A helical protein surface that mixes hydrocarbon with charge poses a double problem: a partner must cover the nonpolar patches closely without stranding the polar groups between them. Here that surface belongs to a bacterial RelE/StbE family addiction module toxin, and the partner is a nanobody. All structures and binding changes described come from a model's predictions, not from observation.

Toxin sequence: MKYRVDMNKEVRKFLHTHPEVSAKFISALEQIAQNPFDNALDIKKLQGQSHKYRLRIGKYRLLYEIIDEQILIYAYKAQSRGDVYK

Starting nanobody sequence: QVKLEESGGGLVQAGRSLRLSCAASEHLSNFALIGWFRQAPGKERESVAVIYNPLSFISYADSVKGRFTISRDNAKKTLYLQMNSLKPEDTAVYYCAAIPESDLDPMSWGQGTQVTVSS

Predicted complex (target, then binder):
């Protein structure tokens, strides 16, 4: 069973403004939609939060959740790892 | 090596329409990304309308939503941009660009086609 993929407005804008990395994230999301837990992607479950995950590609990360009752992968945040300076 | 060739640009009055075409050297299903970008004088190149093949996502710049429509004809290996209600701010060189799905290589670009919208 293949999950559907959707994303919020902020993620869509991030992907639109970062076309090369966005192609990699979209390809990865398609792989996740086919096999949420059996793939070669750099994914970690977020501690303290059920059903939420982080996908990493290069210096960027995409946060998504799996909503089983809707058969849905929902990407809700995209960011650079490089914001170490406060 | 992907070859992309844009056509359909020109000079047009504000409020009118143009349709851009991009002929690709291979099937459009081979791309993870194919889309339209533009660069106005003195500005950075920006994404206008993009198709992401793996999930069939289509994304538009906020400034063109409701006015521009991206579409494709897979049999003709051709990508289109229908540009309605054109504004002087749409004046730019428009590029077709794509990223192959197989290796996610750097983006391949067409030569560009000039669109000039007069008031």
């Amino acid at each position: 069973m293949k999950y559907r993929v959707d994303m919020n407005k902020e993620v869509r804008k991030f992907l639109h403004t970062h076309p090369e990395v966005s192609a990699k994230f979209i390809s990865a999301l398609e792989q996740i939609a086919q096999n949420p837990f059996d793939n070669a992607l750099d994914i970690k479950k977020l501690q303290g939060q059920s059903h939420k995950y982080r996908l990493r590609i290069g210096k960027y990360r995409l946060l998504y959740e799996i909503i089983d009752e809707q058969i849905l992968i929902y990407a809700y945040k995209a960011q650079s790892r490089g914001d170490v300076y406060k | 090596q992907v070859k992309l060739e844009e056509s359909g640009g020109g000079l047009v009055q504000a409020g009118r329409s143009l349709r851009l075409s991009c002929a690709a050297s291979e099937h459009l299903s081979n791309f993870a990304l194919i889309g339209w970008f533009r660069q106005a004088p003195g500005k950075e190149r920006e994404s206008v309308a993009v198709i992401y093949n793996p999930l069939s996502f289509i994304s538009y710049a906020d400034s063109v939503k409701g006015r521009f429509t991206i579409s494709r004809d897979n049999a003709k290996k051709t990508l289109y941009l229908q540009m309605n209600s054109l504004k002087p701010e749409d004046t730019a060189v428009y590029y077709c660009a794509a990223i192959p799905e197989s290796d996610l290589d750097p983006m391949s670009w067409g030569q560009g086609t000039q669109v000039t919208v007069s008031s």

Numbering runs sequentially along each chain, without antibody conventions. Changed positions always belong to the nanobody, and the residues they contact belong to the toxin. Each mutant is made from, and compared with, the reference, meaning the best design so far.

The first mutant changes P to W at position 54 and I to V at position 99. P54, in CDR2, rests against the toxin's helical I26, S27 and E30, while I99, in CDR3, touches E20. Predicted binding is much weaker, and no reliable pose emerges. Tryptophan may be too large to lie against the helix, though either change could be responsible.

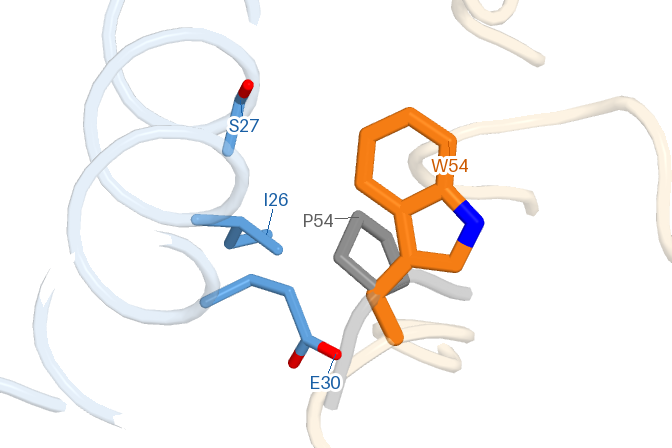
P to W at position 54 near I26, S27 and E30, with old side chains gray, new ones orange and toxin residues blue. Only one of the repeated predictions is pictured each time, with dashes for its possible hydrogen bonds; a bond that most other predictions lack is treated as absent in the text.

Next come Y to I at position 52 and P to R at position 54. Y52 hydrogen-bonds to the toxin's S22 and L15 backbone and covers S22, A23 and I26, which P54 also meets. The pair is predicted to destabilize the complex greatly, leaving its geometry uncertain. Isoleucine cannot make tyrosine's hydrogen bonds, and arginine may crowd the helix.

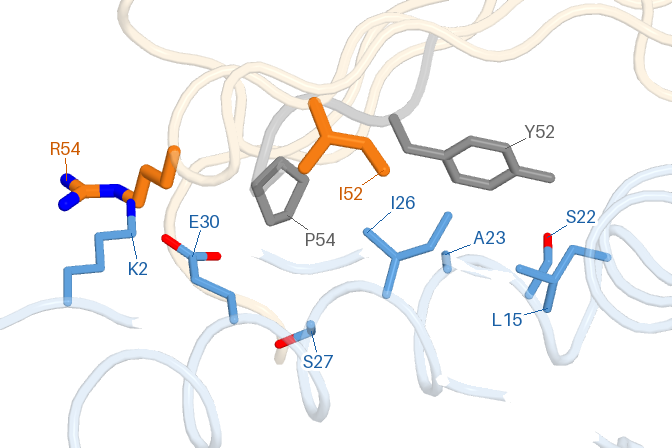
Y to I at position 52 and P to R at position 54, near S22, I26 and E30.

Another mutant changes L to Y at position 33, where CDR1 touches P19 and A23, and F to Y at position 57, where the ring meets M7 and I26. This is computed to be highly unfavorable. No dependable structure shows which tyrosine is at fault.

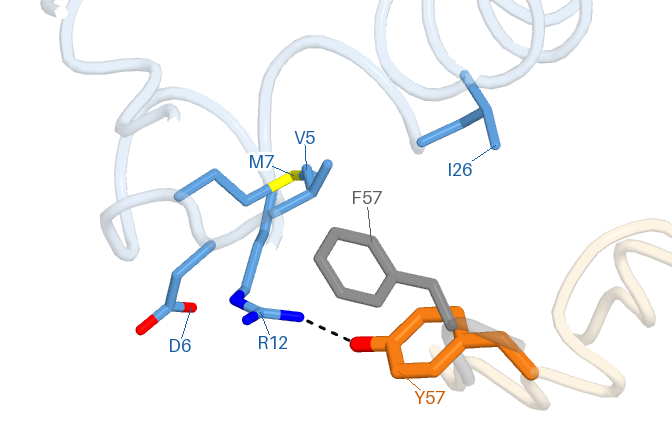
F to Y at position 57, near M7, R12 and I26.

S to G at position 29 accompanies P to A at position 54. S29 has no lasting contact, whereas P54 meets I26, S27 and E30. Predicted binding is stronger, and this mutant becomes the reference. A54 keeps all three contacts, G29 makes none, and the backbone of the nanobody's L55 gains a hydrogen bond to E30. Removing proline's ring may let the loop settle, although glycine could contribute indirectly.

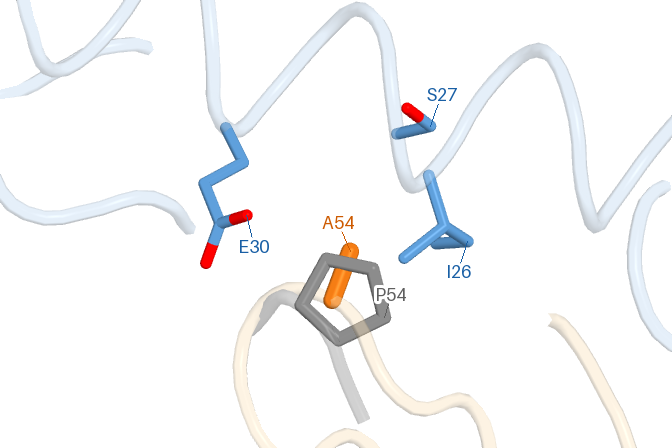
P to A at position 54, near I26, S27 and E30.

The next changes are Y to P at position 52, which bonds to S22 and covers A23 and I26, and S to L at position 59, which bonds to H16. They are predicted to impair binding severely, and the nanobody cannot be placed with confidence. Losing both bonding hydroxyls is a plausible cause.

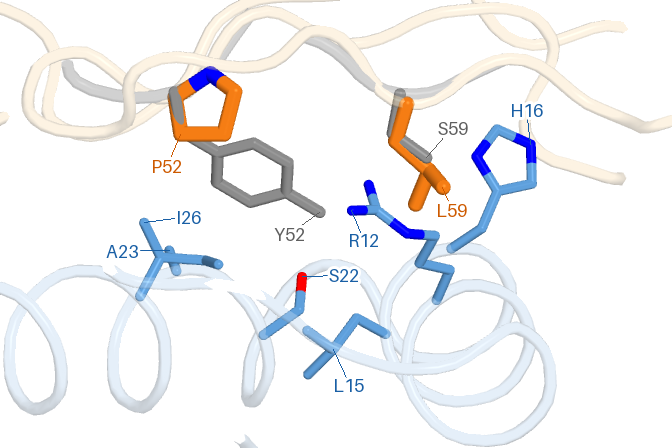
Y to P at position 52 and S to L at position 59, overlaid on the reference pose near H16 and S22.

A to H at position 54 is paired with I to Y at position 99, replacing side chains that touch I26, S27 and E30, and E20, respectively. Predicted binding is far weaker, with no trustworthy pose. Either ring might exceed the available room.

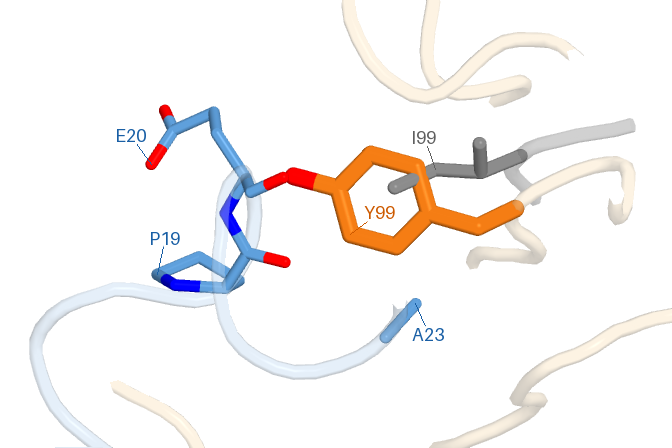
I to Y at position 99, near P19, E20 and A23.

A to T at position 54, against the same helical patch, comes with S to N at position 59, the partner of H16. The combination is computed to be unfavorable. T54 retains only E30, and the nanobody's L55 loses its backbone bond. N59 bonds to the backbone of R12 instead of to H16, and F57 also reaches R12. Threonine's branch may lift the loop off the helix.

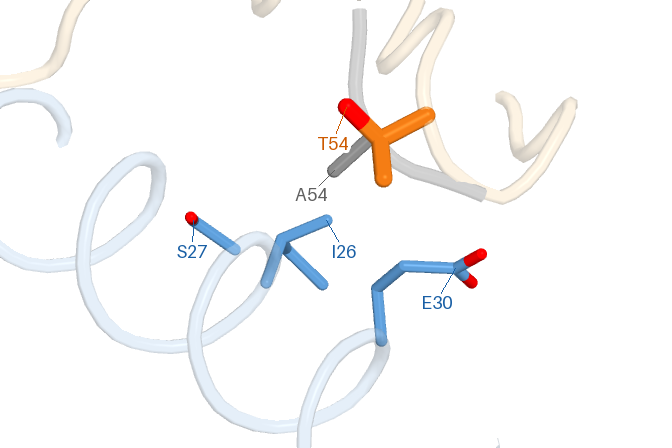
A to T at position 54, near I26, S27 and E30.

Y to G at position 52 and F to M at position 57 replace two rings that share the toxin's I26 and also contact S22 and A23, and M7, respectively. The complex is predicted to be greatly destabilized, and its arrangement is unresolved. Much of the cover over I26 is presumably gone.

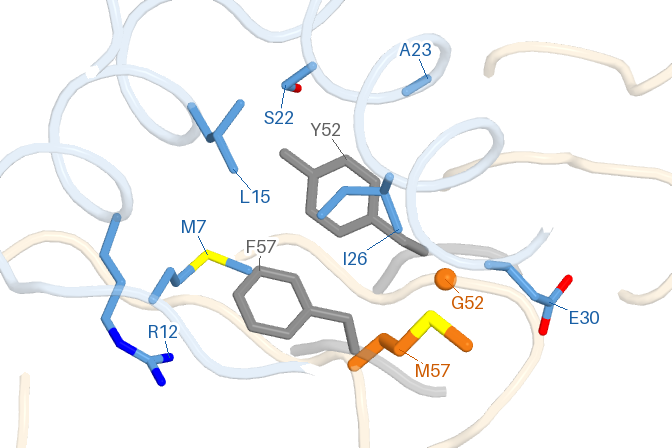
Y to G at position 52 and F to M at position 57, overlaid on the reference pose near M7, S22 and I26.

L to R at position 33, beside P19 and A23, is combined with F to W at position 57, beside M7 and I26. Predicted binding is much weaker, again without a credible pose. A long, charged arginine seems poorly matched to proline and alanine, but tryptophan's bulk may matter too.

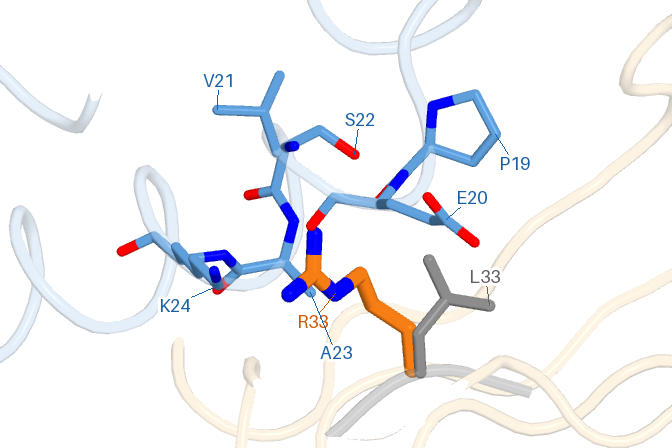
L to R at position 33, overlaid on the reference pose near P19 and A23.

The following mutant changes L to A at position 55 and S to P at position 59. L55 touches V5, I26 and E30, and S59 bonds to H16. Predicted binding is essentially unchanged, so the reference stays. The pose shifts: A55 only grazes I26 and E30, P59 meets M7 and R12, and the nanobody's L33 and F37 leave P19. New hydrogen bonds, from its S47 to R12 and its S56 to K2, may offset the losses.

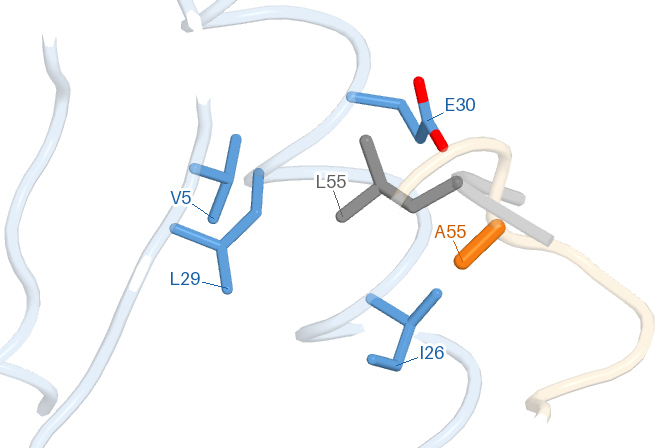
L to A at position 55, near V5, I26, L29 and E30.

F to Y at position 57, against M7 and I26, now joins I to L at position 99, against E20. The pair is predicted to improve binding and is carried forward. Both residues keep their partners. The nanobody's S59 lies closer against H16 and its M107 moves from P19 to E20, while Y52 loses its bond to S22 and L33 leaves A23. These exchanges do not clearly explain the gain, but they leave Y57 looking acceptable, casting suspicion on Y33 in the earlier pairing.

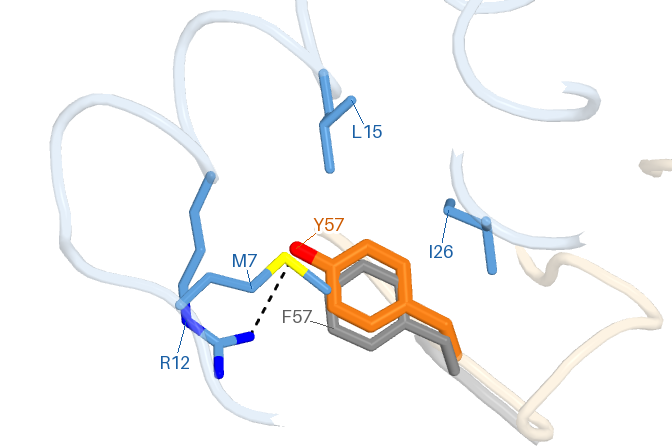
F to Y at position 57, near M7, R12, L15 and I26.

Within CDR3, L to F at position 99 alters the contact with E20, and D to Q at position 103 alters a residue with no persistent partner. The computed effect is about neutral, and neither is kept. F99 reaches A23 as well as E20, Q103 touches K24, and Y52 regains its bond to S22. Position 99 apparently has room for a ring, yet added contact need not mean added stability.

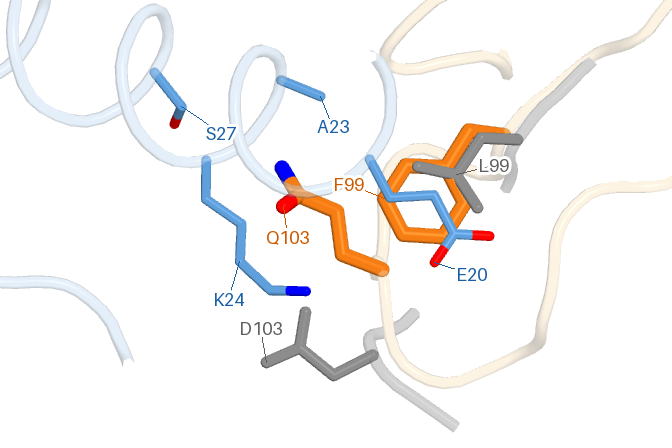
L to F at position 99 and D to Q at position 103, near E20, A23 and K24.

S to Y at position 59, which bonds to and rests against H16, is tried with L to I at position 99, next to E20. This is computed to be strongly unfavorable. I99 merely brushes P19 and E20. Y59 still bonds to H16 and Y52 recovers its S22 bond, but the framework's S47 and A61 lose their backbone hydrogen bonds to H16. The large ring probably pushes the framework away from the histidine.

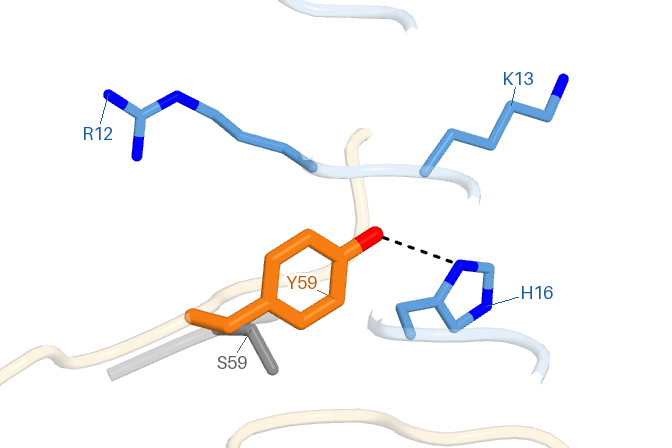
S to Y at position 59, near R12, K13 and H16.

Y to I at position 52, over S22, A23 and I26, is paired with S to T at position 59, at H16. Binding is predicted to be badly impaired, and no pose is well defined. Threonine keeps a hydroxyl, but isoleucine lacks tyrosine's reach and flat face.

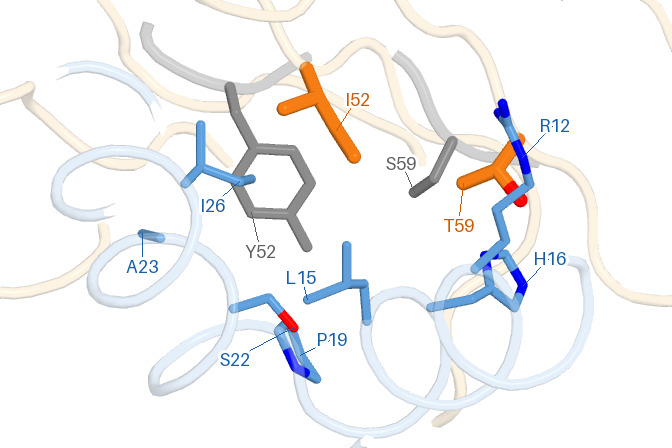
Y to I at position 52 and S to T at position 59, near H16, S22 and I26.

Y to R at position 52 and Y to E at position 57 put charges where rings cover S22, A23, I26 and M7. Predicted binding is far weaker, with no settled geometry. Burying charge against this largely nonpolar patch is likely to be costly.

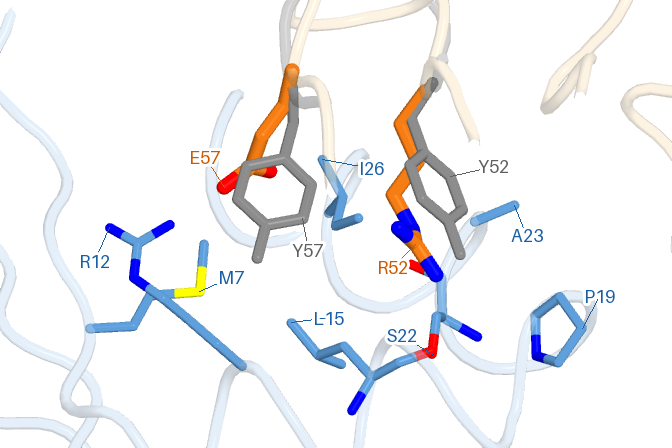
Y to R at position 52 and Y to E at position 57, overlaid on the reference pose near M7, S22 and I26.

L to I at position 99, beside E20, comes next with P to L at position 106, which has no regular contact. The changes are predicted to stabilize the complex, giving a new reference. I99 only skims P19 and A23, and L106 makes no steady contact. Elsewhere, Y52 bonds to S22 again, Y57 reaches R12 and L33 trades P19 for A23, while A54 leaves S27 and S59 sits less closely against H16. Replacing proline may reshape CDR3, though the contacts do not establish this. Since I99 is tolerated here, Y59 is the likelier cause of the earlier loss.

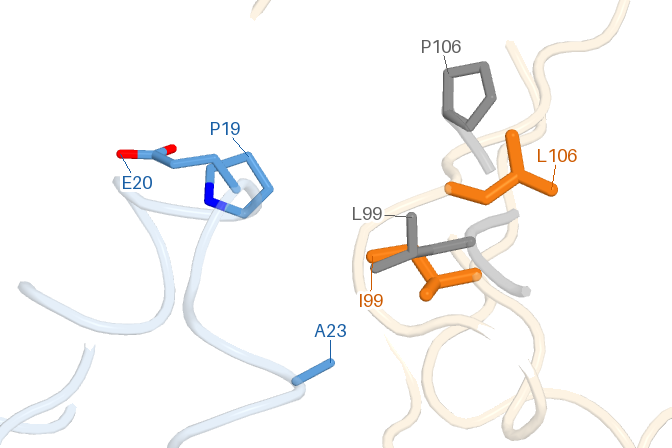
L to I at position 99 and P to L at position 106, near P19, E20 and A23.

Y to L at position 52 and S to T at position 59 replace the hydrogen-bond partners of S22 and H16. The result is computed to be very unfavorable. L52 still covers S22, A23 and I26 but cannot bond to S22, T59 keeps the H16 bond, and L33 moves back to P19. Nonpolar contact alone seems insufficient at position 52, although threonine's extra methyl may share the blame.

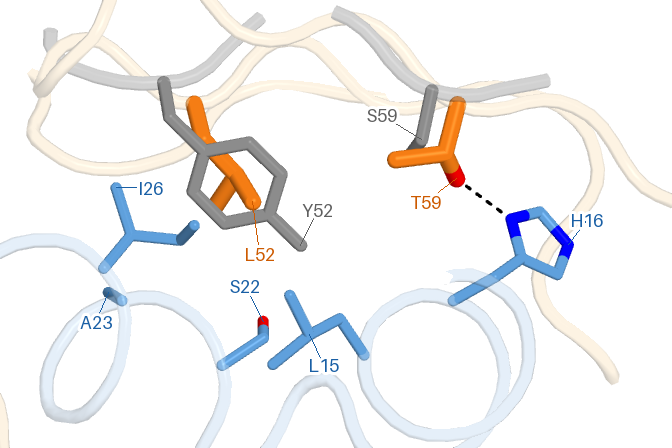
Y to L at position 52 and S to T at position 59, near H16, S22 and I26.

Another mutant changes Y to R at position 57 and S to R at position 59. Y57 touches M7, R12 and I26 and hydrogen-bonds to R12, while S59 bonds to H16. A large destabilization is predicted, and the pose is indeterminate. Two arginines near the toxin's R12 and K13 would probably be repelled.

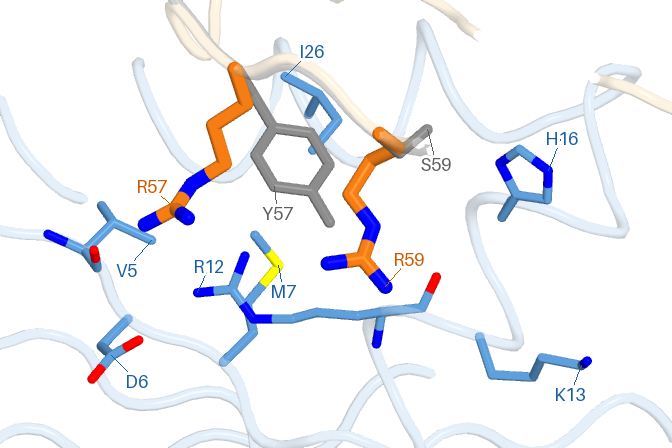
Y to R at position 57 and S to R at position 59, overlaid on the reference pose near R12, K13 and H16.

L to N at position 55, against V5, I26 and E30, accompanies Y to W at position 57, against M7, R12 and I26. Predicted binding is weaker. N55 makes only glancing contact with I26 and E30, and the neighboring A54 loses both. W57 meets R12, L15 and I26 but gives up M7 and the hydrogen bond. The tip of CDR2 appears to loosen from the helix.

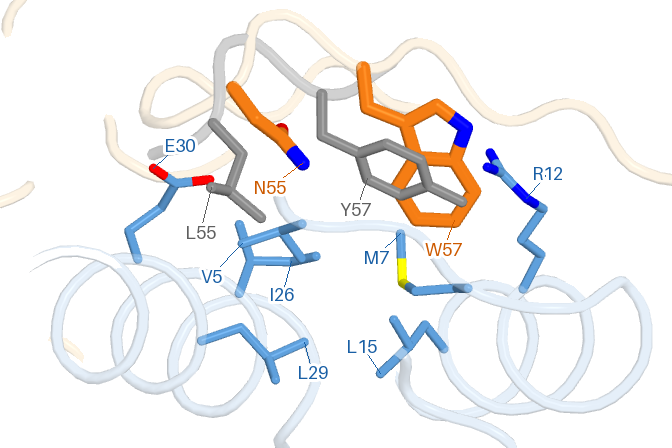
L to N at position 55 and Y to W at position 57, near V5, M7, I26 and E30.

The best design overall carries S to G at position 29, P to A at position 54, F to Y at position 57 and P to L at position 106, with position 99 back at isoleucine. Its predicted binding is much stronger than the starting nanobody's, and its interface is modelled with confidence.

Final nanobody sequence: QVKLEESGGGLVQAGRSLRLSCAASEHLGNFALIGWFRQAPGKERESVAVIYNALSYISYADSVKGRFTISRDNAKKTLYLQMNSLKPEDTAVYYCAAIPESDLDLMSWGQGTQVTVSS

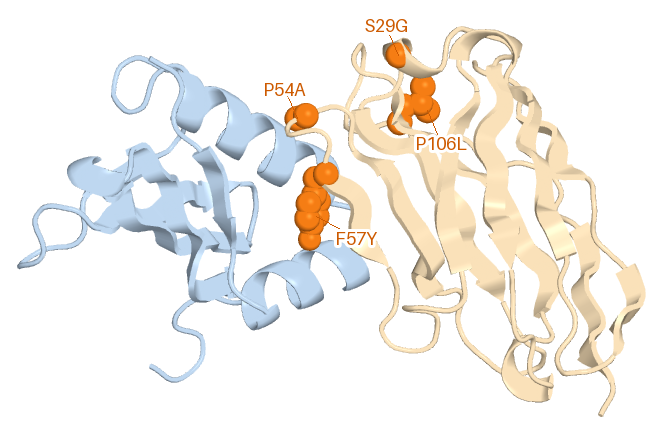
The final complex, with the toxin pale blue, the nanobody pale orange and side chains differing from the start as orange spheres.

The predictions favor a binder whose CDR2 surrounds the toxin's I26, though paired changes make each preference an inference. Position 52 suits tyrosine, with its ring over A23 and I26 and a hydrogen bond to S22; every mutant replacing it is computed to bind far more weakly. Position 54 suits a small residue such as alanine. Leucine at position 55 reaches V5 and bonds to E30 through its backbone, although a shifted pose tolerates alanine. Tyrosine at position 57 covers M7 and I26 while bonding to R12.

Around the toxin's H16, the predictions favor a compact serine at position 59, leaving the framework's S47 and A61 free to form backbone hydrogen bonds. The nanobody's L33 and F37 supply nonpolar contact with A23 and P19, and its L104 and D105 meet K24, the aspartate through a salt bridge. Position 99 accepts several hydrophobic side chains. The predictions argue against bulk at positions 33, 54 and 59, against charge at positions 52 and 57, and against trading away the two tyrosine rings that flank I26.